Client: Which surface of the target, a CFA20 domain-containing protein, does this minibinder cover?

Target: MFRNTFQSGFLSILYSIGSKPLQIWDSKVKNGHIKRITDQDIQSSVLEIMGTNVSTSYIVCPADPKQTLGIKLPFLVMIIKNLKKYFTFEVQVLDDKGVKRRFRASNYQSTTRVKPFICTMPMRLDEGWNQIQFNLSDFTRRAYGTNYVETLRVQIHANCRIRRIYFSDRLYSEEELPPEFKLYIPTSHESVTATSADCNNGPTDEVFIEPIMEPGETMAEADAPPTIDSVGSEGVGSEGARQQAVEVSSP

Starting binder: GDLFAVQSGDYFLILEIDPESENEYVYYLDFQYAKNYKISIKTKNKKKIKKLFKKYLKKYEELVASQ

In silico complex, binder last:
Amino acid sequence: MFRNTFQSGFLSILYSIGSKPLQIWDSKVKNGHIKRITDQDIQSSVLEIMGTNVSTSYIVCPADPKQTLGIKLPFLVMIIKNLKKYFTFEVQVLDDKGVKRRFRASNYQSTTRVKPFICTMPMRLDEGWNQIQFNLSDFTRRAYGTNYVETLRVQIHANCRIRRIYFSDRLYSEEELPPEFKLYIPTSHESVTATSADCNNGPTDEVFIEPIMEPGETMAEADAPPTIDSVGSEGVGSEGARQQAVEVSSP
Amino acid sequence: GDLFAVQSGDYFLILEIDPESENEYVYYLDFQYAKNYKISIKTKNKKKIKKLFKKYLKKYEELVASQ
């Protein structure tokens, strides 16, 4: 789509206030919705993606699966609201060895996994609106030892609200951003960077049962774990949202 | 696709499929079936994972419906 165009400064691929915010995107929805709504924290239109299954409610660009974006700008920036539900996104890039690499970030993983064709990483978001900054060149170098060439595809899953998604030639400060790239002038919001990645895993089969502890709890007591064929239930706490910057770094 | 992730109340079921090579994959299946307990499985065996996923999905749906 953009490969044969001059690329510098900013390249926006989604803006929630635009007349056709999903013009270059395809969408899939199951047991959820994708709609433009007014967000009360910023008093402005945003795109909301909701679904009980993260994998079946999403937007993806380019809309045509046979096309690629061809965006060479190395920084991906996303303005995303944390809804305190499972959320993930994925970016596919081409490196200088001609290999397609997928980077997936989620708030339900605890460790980074680096595989030849996909790198998955944990992402911690603050409560409310977050600015996710993803240095694709740095991540490609650190994860694979190769150079970033271009972005091929971006996919955003449930559950989130989106203000804007854009690429840039460098990271810009809030003062440097054009007015149309700012979150909302009368409301203060914190900048957020994606968290760093860790490397782990082995190639063999692993099966284990482990207790889950809620954030901030000392020890949740449980009896001997029930077998999978018997039903026992006690609540599980997940890490709560925090208003902090989130950085993305290579594994 | 290569991702499945659902959560409701005390329960979750997550399947991730990571390509190791063109025709070789690693499967990660995580199922929280009780308030403080989950099963985590890592395997390259596609037949095993498909069988377990169907079993755990059915159980997940039963647990969610009864909460």
């Amino acid at each position: 789509m953009f490969r044969n165009t001059f690329q510098s400064g900013f390249l926006s691929i989604l803006y929630s206030i635009g007349s056709k915010p999903l013009q270059i995107w395809d969408s899939k929805v199951k047991n959820g919705h994708i709609k433009r709504i007014t967000d009360q924290d910023i008093q402005s239109s945003v795109l909301e993606i909701m679904g009980t299954n993260v994998s079946t409610s999403y937007i993806v660009c380019p809309a045509d699966p046979k096309q690629t974006l061809g965006i060479k700008l190395p920084f991906l920036v996303m303005i995303i609201k944390n809804l305190k539900k499972y959320f993930t996104f994925e970016v596919q890039v081409l490196d200088d060895k001609g290999v397609k690499r997928r980077f997936r970030a989620s708030n339900y993983q605890s460790t980074t996994r680096v595989k030849p064709f996909i790198c998955t990483m944990p992402m911690r978001l603050d409560e409310g609106w977050n600015q996710i900054q993803f240095n694709l060149s740095d991540f490609t170098r650190r994860a694979y030892g190769t150079n970033y060439v271009e972005t091929l595809r971006v996919q955003i899953h449930a559950n989130c609200r989106i203000r804007r998604i854009y690429f840039s030639d460098r990271l810009y400060s809030e003062e440097e951003l054009p007015p149309e790239f700012k979150l909302y002038i009368p409301t203060s919001h914190e900048s957020v960077t994606a968290t760093s990645a860790d490397c782990n895993n082995g190639p063999t089969d692993e099966v284990f049962i482990e207790p889950i502890m809620e954030p901030g709890e000392t020890m949740a007591e449980a009896d001997a774990p029930p077998t999978i064929d018997s039903v026992g239930s006690e609540g599980v706490g997940s890490e709560g949202a925090r208003q902090q910057a989130v950085e993305v770094s290579s594994p | 696709g290569d991702l499945f992730a659902v959560q409701s109340g005390d329960y979750f079921l997550i399947l991730e499929i990571d390509p190791e090579s063109e025709n070789e994959y690693v499967y990660y299946l995580d199922f929280q079936y009780a308030k403080n307990y989950k099963i985590s499985i890592k395997t390259k065996n596609k037949k095993k994972i498909k069988k377990l996923f169907k079993k755990y999905l059915k159980k997940y749906e039963e647990l969610v419906a009864s909460q």

Consultant: Mainly a patch of strands and adjoining loops, with a short helical turn alongside. The structures and binding effects here all come from computation, not measurement. Each trial is compared with the incumbent, the best design so far.

Client: Is complex formation favoured or disfavoured by E16Q?

Consultant: Neither, as predicted, so the starting design stays. Glu16, on the binder's second strand, forms salt bridges with target Arg104 and Arg113 and a hydrogen bond with Gln109. Glutamine only grazes them, suggesting that the negative charge is dispensable here.

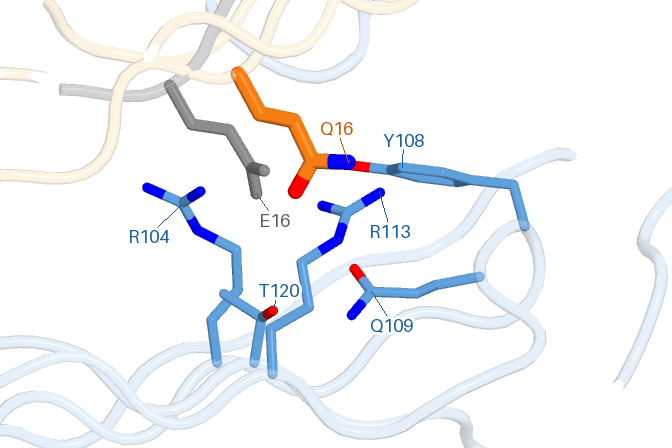
E16Q, with the old side chain gray, the new one orange, and target residues including Arg104, Gln109 and Arg113 blue. Throughout, dashed lines are the polar contacts of just the one model drawn; some don't hold up in repeat predictions, and the text doesn't count them.

Client: Briefly, D2F and binding?

Consultant: The prediction is that it impairs it. Binder Asp2, in a loop, pairs with target Arg102 and Arg104, despite nearby Glu90. The variant cannot be placed reliably, plausibly because phenylalanine cannot replace those salt bridges.

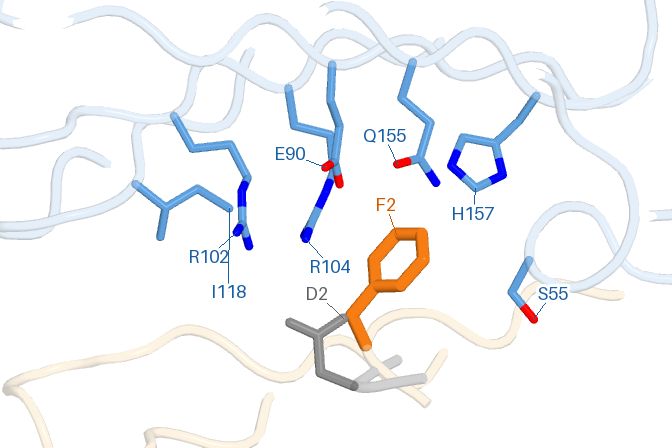
D2F beside target Glu90, Arg102 and Arg104.

Client: Would S40A strengthen the binder's grip?

Consultant: No, predicted binding stays roughly where it was. Ser40, on the binder's fourth strand, has no lasting target contact, and alanine merely brushes target Val207.

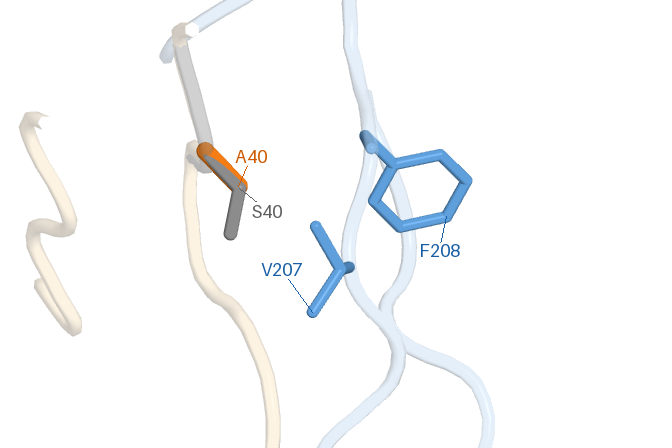
S40A near target Val207 and Phe208, with the old binder overlaid on the new pose.

Client: Tighter or looser after E20L?

Consultant: Tighter, as modelled, and this becomes the incumbent. On the binder's second strand, Glu20 lies against target Lys115 and forms a salt bridge with it. Leucine keeps only the packing, and may suit the lysine's hydrocarbon stem better. The pose also shifts, shedding contacts with target Pro226 and Ile228, so the cause is uncertain.

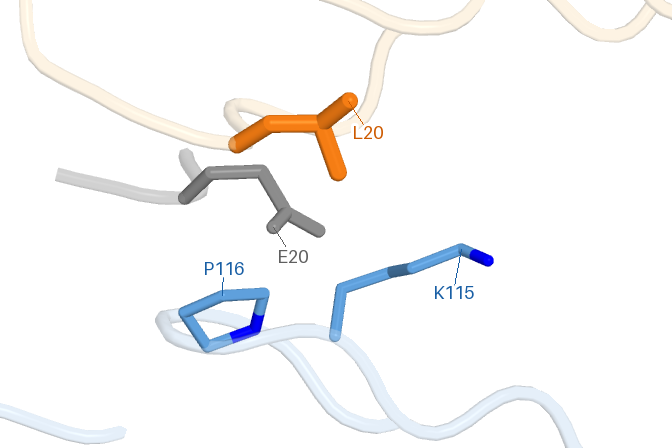
E20L beside target Lys115 and Pro116.

Client: Does D18Y make this a better binder?

Consultant: Yes, a far better one by prediction, and it is carried forward. Asp18, also on the binder's second strand, pairs with target Arg113 and rests against Lys115 and Ile118. Tyrosine packs against all three and Thr120, and hydrogen-bonds to Arg113 and Thr120. A broad ring with a polar tip seems to suit this partly charged, partly greasy patch. Elsewhere, binder Lys59 reaches target Ile228, while binder Glu16 loses its hydrogen bond to Gln109.

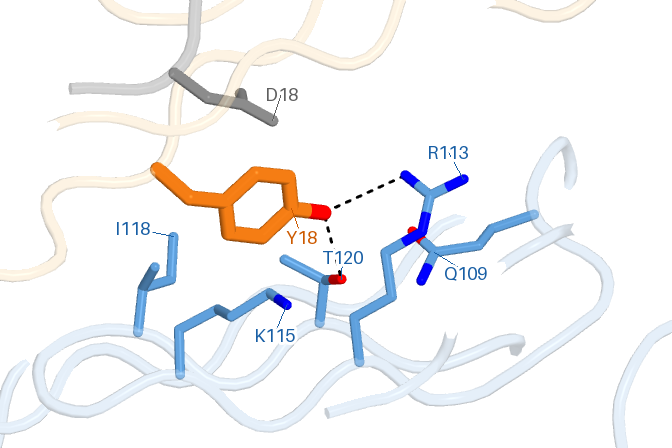
D18Y among target Arg113, Lys115, Ile118 and Thr120.

Client: What is your best estimate: does Y37K strengthen, weaken or preserve binding?

Consultant: It strengthens it, by this computed estimate, and joins the incumbent. By now Tyr37, on the binder's fourth strand, has no persistent target contact, and lysine makes none either. The pose shifts and binder Lys59 leaves target Ile228, but the contacts don't explain the gain.

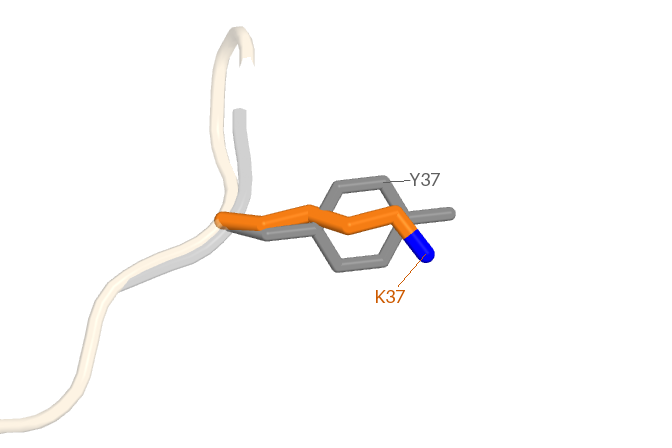
Y37K, with the old binder overlaid on the new pose and no target residue near enough to draw.

Client: Does N45D favour or disfavour complex formation?

Consultant: Neither, according to the prediction, so it is not kept. Asparagine and aspartate alike lack a regular target partner in this binder loop.

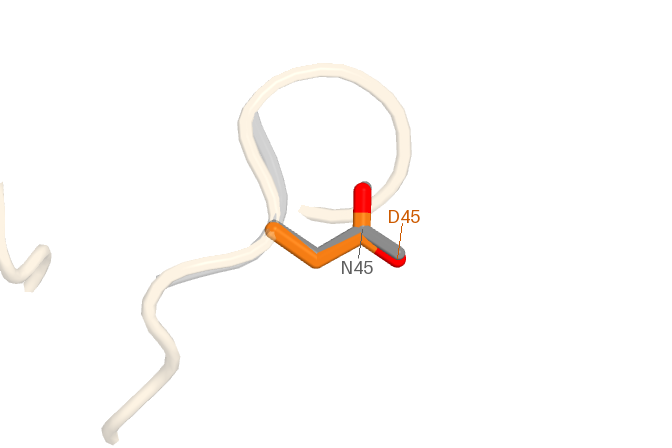
N45D, with the old binder overlaid on the new pose and no target residue within drawing range.

Client: In brief, what does Y18D do to binding?

Consultant: It impairs predicted binding, so the binder keeps Tyr18. Aspartate regains the salt bridge to target Arg113, in a different pose, but gives up the ring's packing against Arg113 and its contacts with Thr120. Charge pairing apparently cannot make up for that coverage.

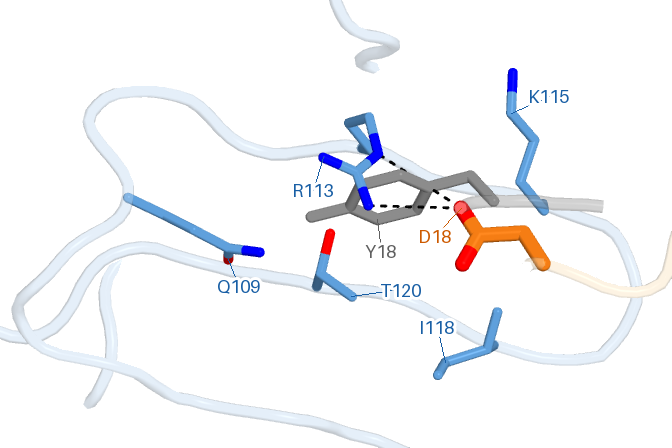
Y18D among target Arg113, Lys115, Ile118 and Thr120.

Client: Would K42I strengthen the grip?

Consultant: No, it is expected to weaken it. Lys42, on the binder's fourth strand, sits near the similarly charged target Lys115. Isoleucine removes that apparent repulsion, yet the pose changes and it only skims target Gln243. These contacts leave the loss unexplained.

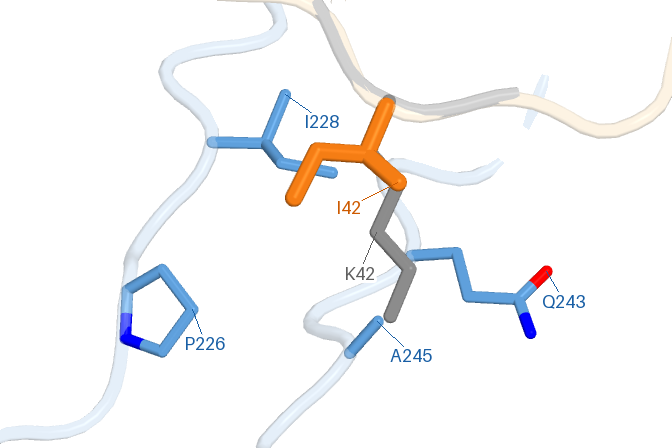
K42I near target Pro226, Ile228 and Gln243, with the old binder overlaid on the new pose.

Client: Tighter or looser with E16K?

Consultant: Much looser, by prediction. In the incumbent, binder Glu16 forms a salt bridge with target Arg113; with lysine, no dependable pose emerges. Since neutral glutamine is tolerated in the starting design, the likely problem is putting a positive charge beside the target's arginines.

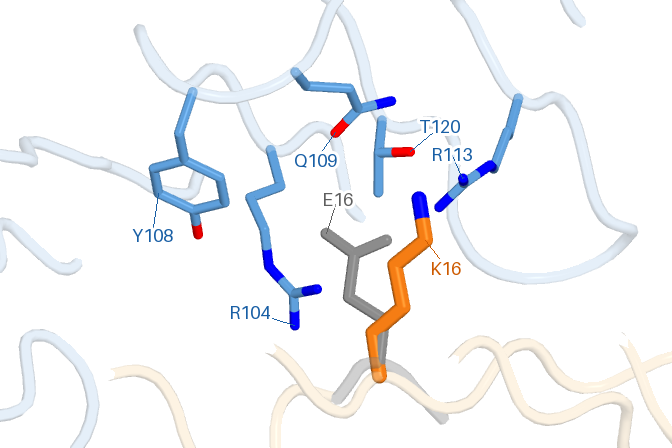
E16K near target Arg104 and Arg113, with the variant overlaid on the earlier pose.

Client: Is the binder any better for F4M?

Consultant: No, it is predicted to be much the same. Phe4, on the binder's first strand, rests against target Asn53. Methionine, in another pose, makes only glancing contact with Asn53 and Ser55, so the ring seems to contribute little.

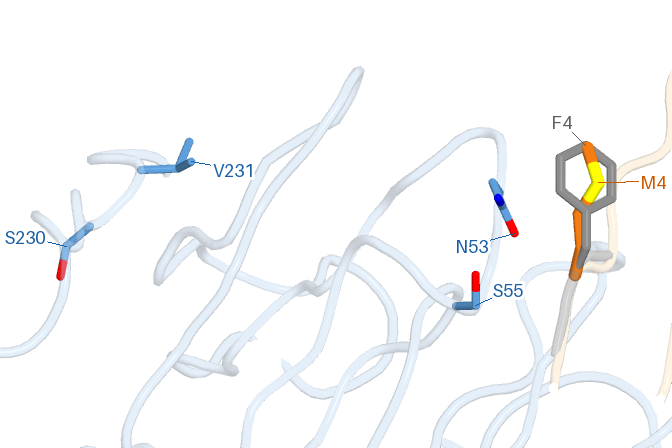
F4M beside target Asn53 and Ser55.

Client: Would you estimate that V6K strengthens, weakens or preserves binding?

Consultant: Preserves it, as computed. Val6, on that same binder strand, touches target Asn53. Lysine keeps this contact and adds Thr52 without evident benefit, so the incumbent stands.

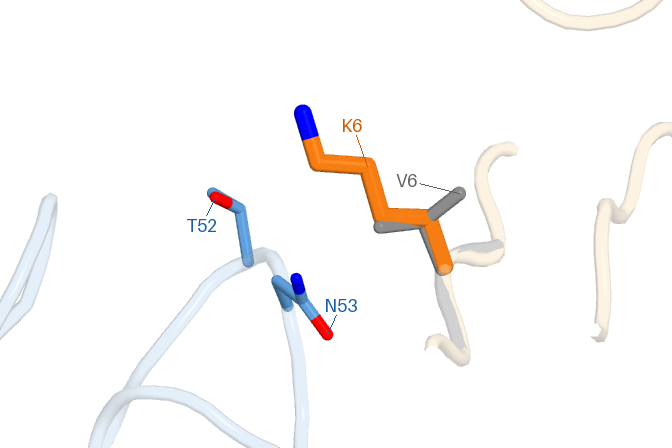
V6K beside target Thr52 and Asn53, with the old binder overlaid on the new pose.

Client: Is the complex favoured or disfavoured by Y18W?

Consultant: Strongly disfavoured, in the prediction. Binder Tyr18 hydrogen-bonds to target Arg113 and Thr120, whereas the tryptophan variant has no trustworthy placement. Tryptophan is bulkier and lacks the hydroxyl, and either difference could matter.

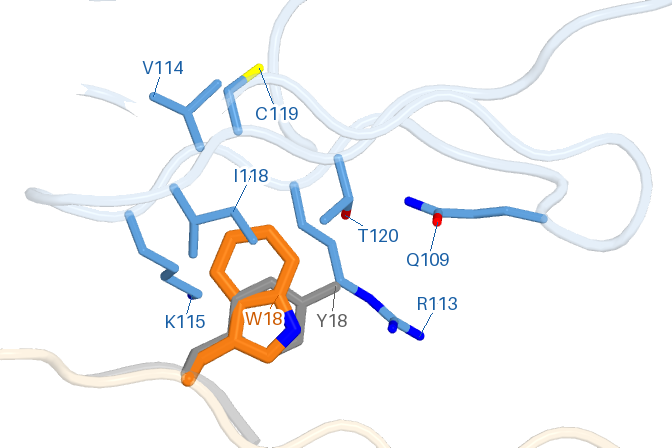
Y18W among target Arg113, Lys115, Ile118 and Thr120, with the variant overlaid on the earlier pose.

Client: Briefly, Y28H and binding?

Consultant: Impairs it, as modelled. Tyr28, on the binder's third strand, lies against target Arg113 and Lys115 and hydrogen-bonds to the latter. In a changed pose, histidine packs and hydrogen-bonds with Arg113 alone. The smaller ring may be unable to span both.

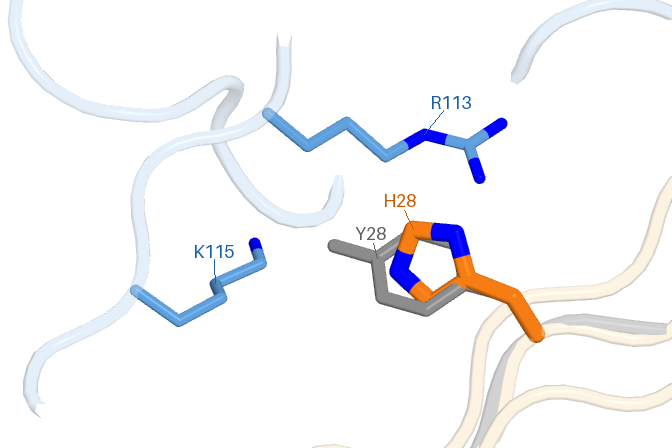
Y28H beside target Arg113 and Lys115, with the old binder overlaid on the new pose.

Client: Would L3M give a stronger grip?

Consultant: No, computed binding hardly moves, and the substitution is not kept. Leu3, on the binder's first strand, makes a backbone hydrogen bond to target Ser55 and nestles against Ser55 and Arg104. Methionine retains these in a different pose and also reaches Thr88 and His157, apparently to no advantage.

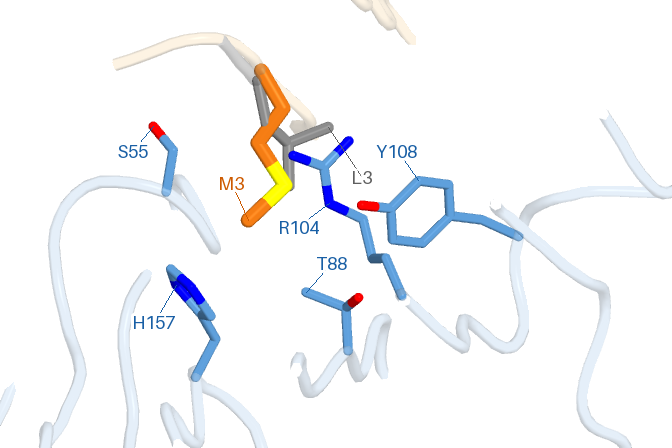
L3M among target Ser55, Thr88, Arg104 and His157, with the old binder overlaid on the new pose.

Client: Which variant ranks highest overall?

Consultant: The one combining D18Y, E20L and Y37K, predicted to bind far better than the start, with a confidently modelled interface.

Its sequence: GDLFAVQSGDYFLILEIYPLSENEYVYYLDFQYAKNKKISIKTKNKKKIKKLFKKYLKKYEELVASQ

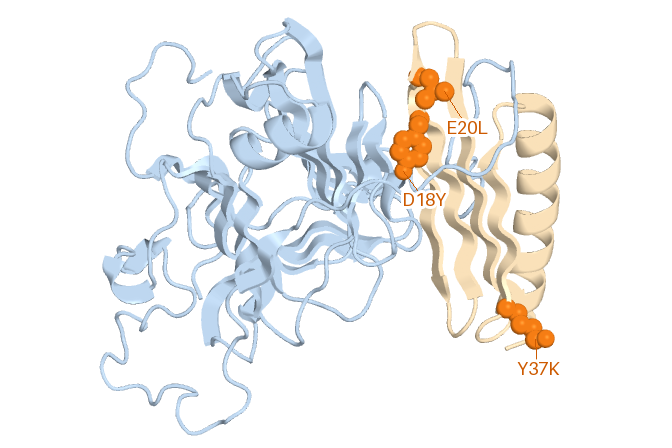
The whole final complex, with the target pale blue, the binder pale orange, and the D18Y, E20L and Y37K side chains as orange spheres.

Client: So what does this target want from a binder?

Consultant: The predictions favour packing and hydrogen bonding around target Arg113, Lys115, Ile118 and Thr120. On the binder, that means tyrosine at 18 above all, tyrosine at 28 and leucine at 20. They also favour binder Asp2 facing target Arg102 and Arg104, and accept glutamate or glutamine at 16. The binder's first strand supplies backbone hydrogen bonds to target Asn53 through Ser55, and tolerates the substitutions tried at 3, 4 and 6. Lysine is preferred at binder positions 37 and 42, for unclear reasons.

The choices to avoid, on these predictions, are chiefly lysine at 16 and tryptophan at 18, then phenylalanine at 2, aspartate at 18, histidine at 28 and isoleucine at 42.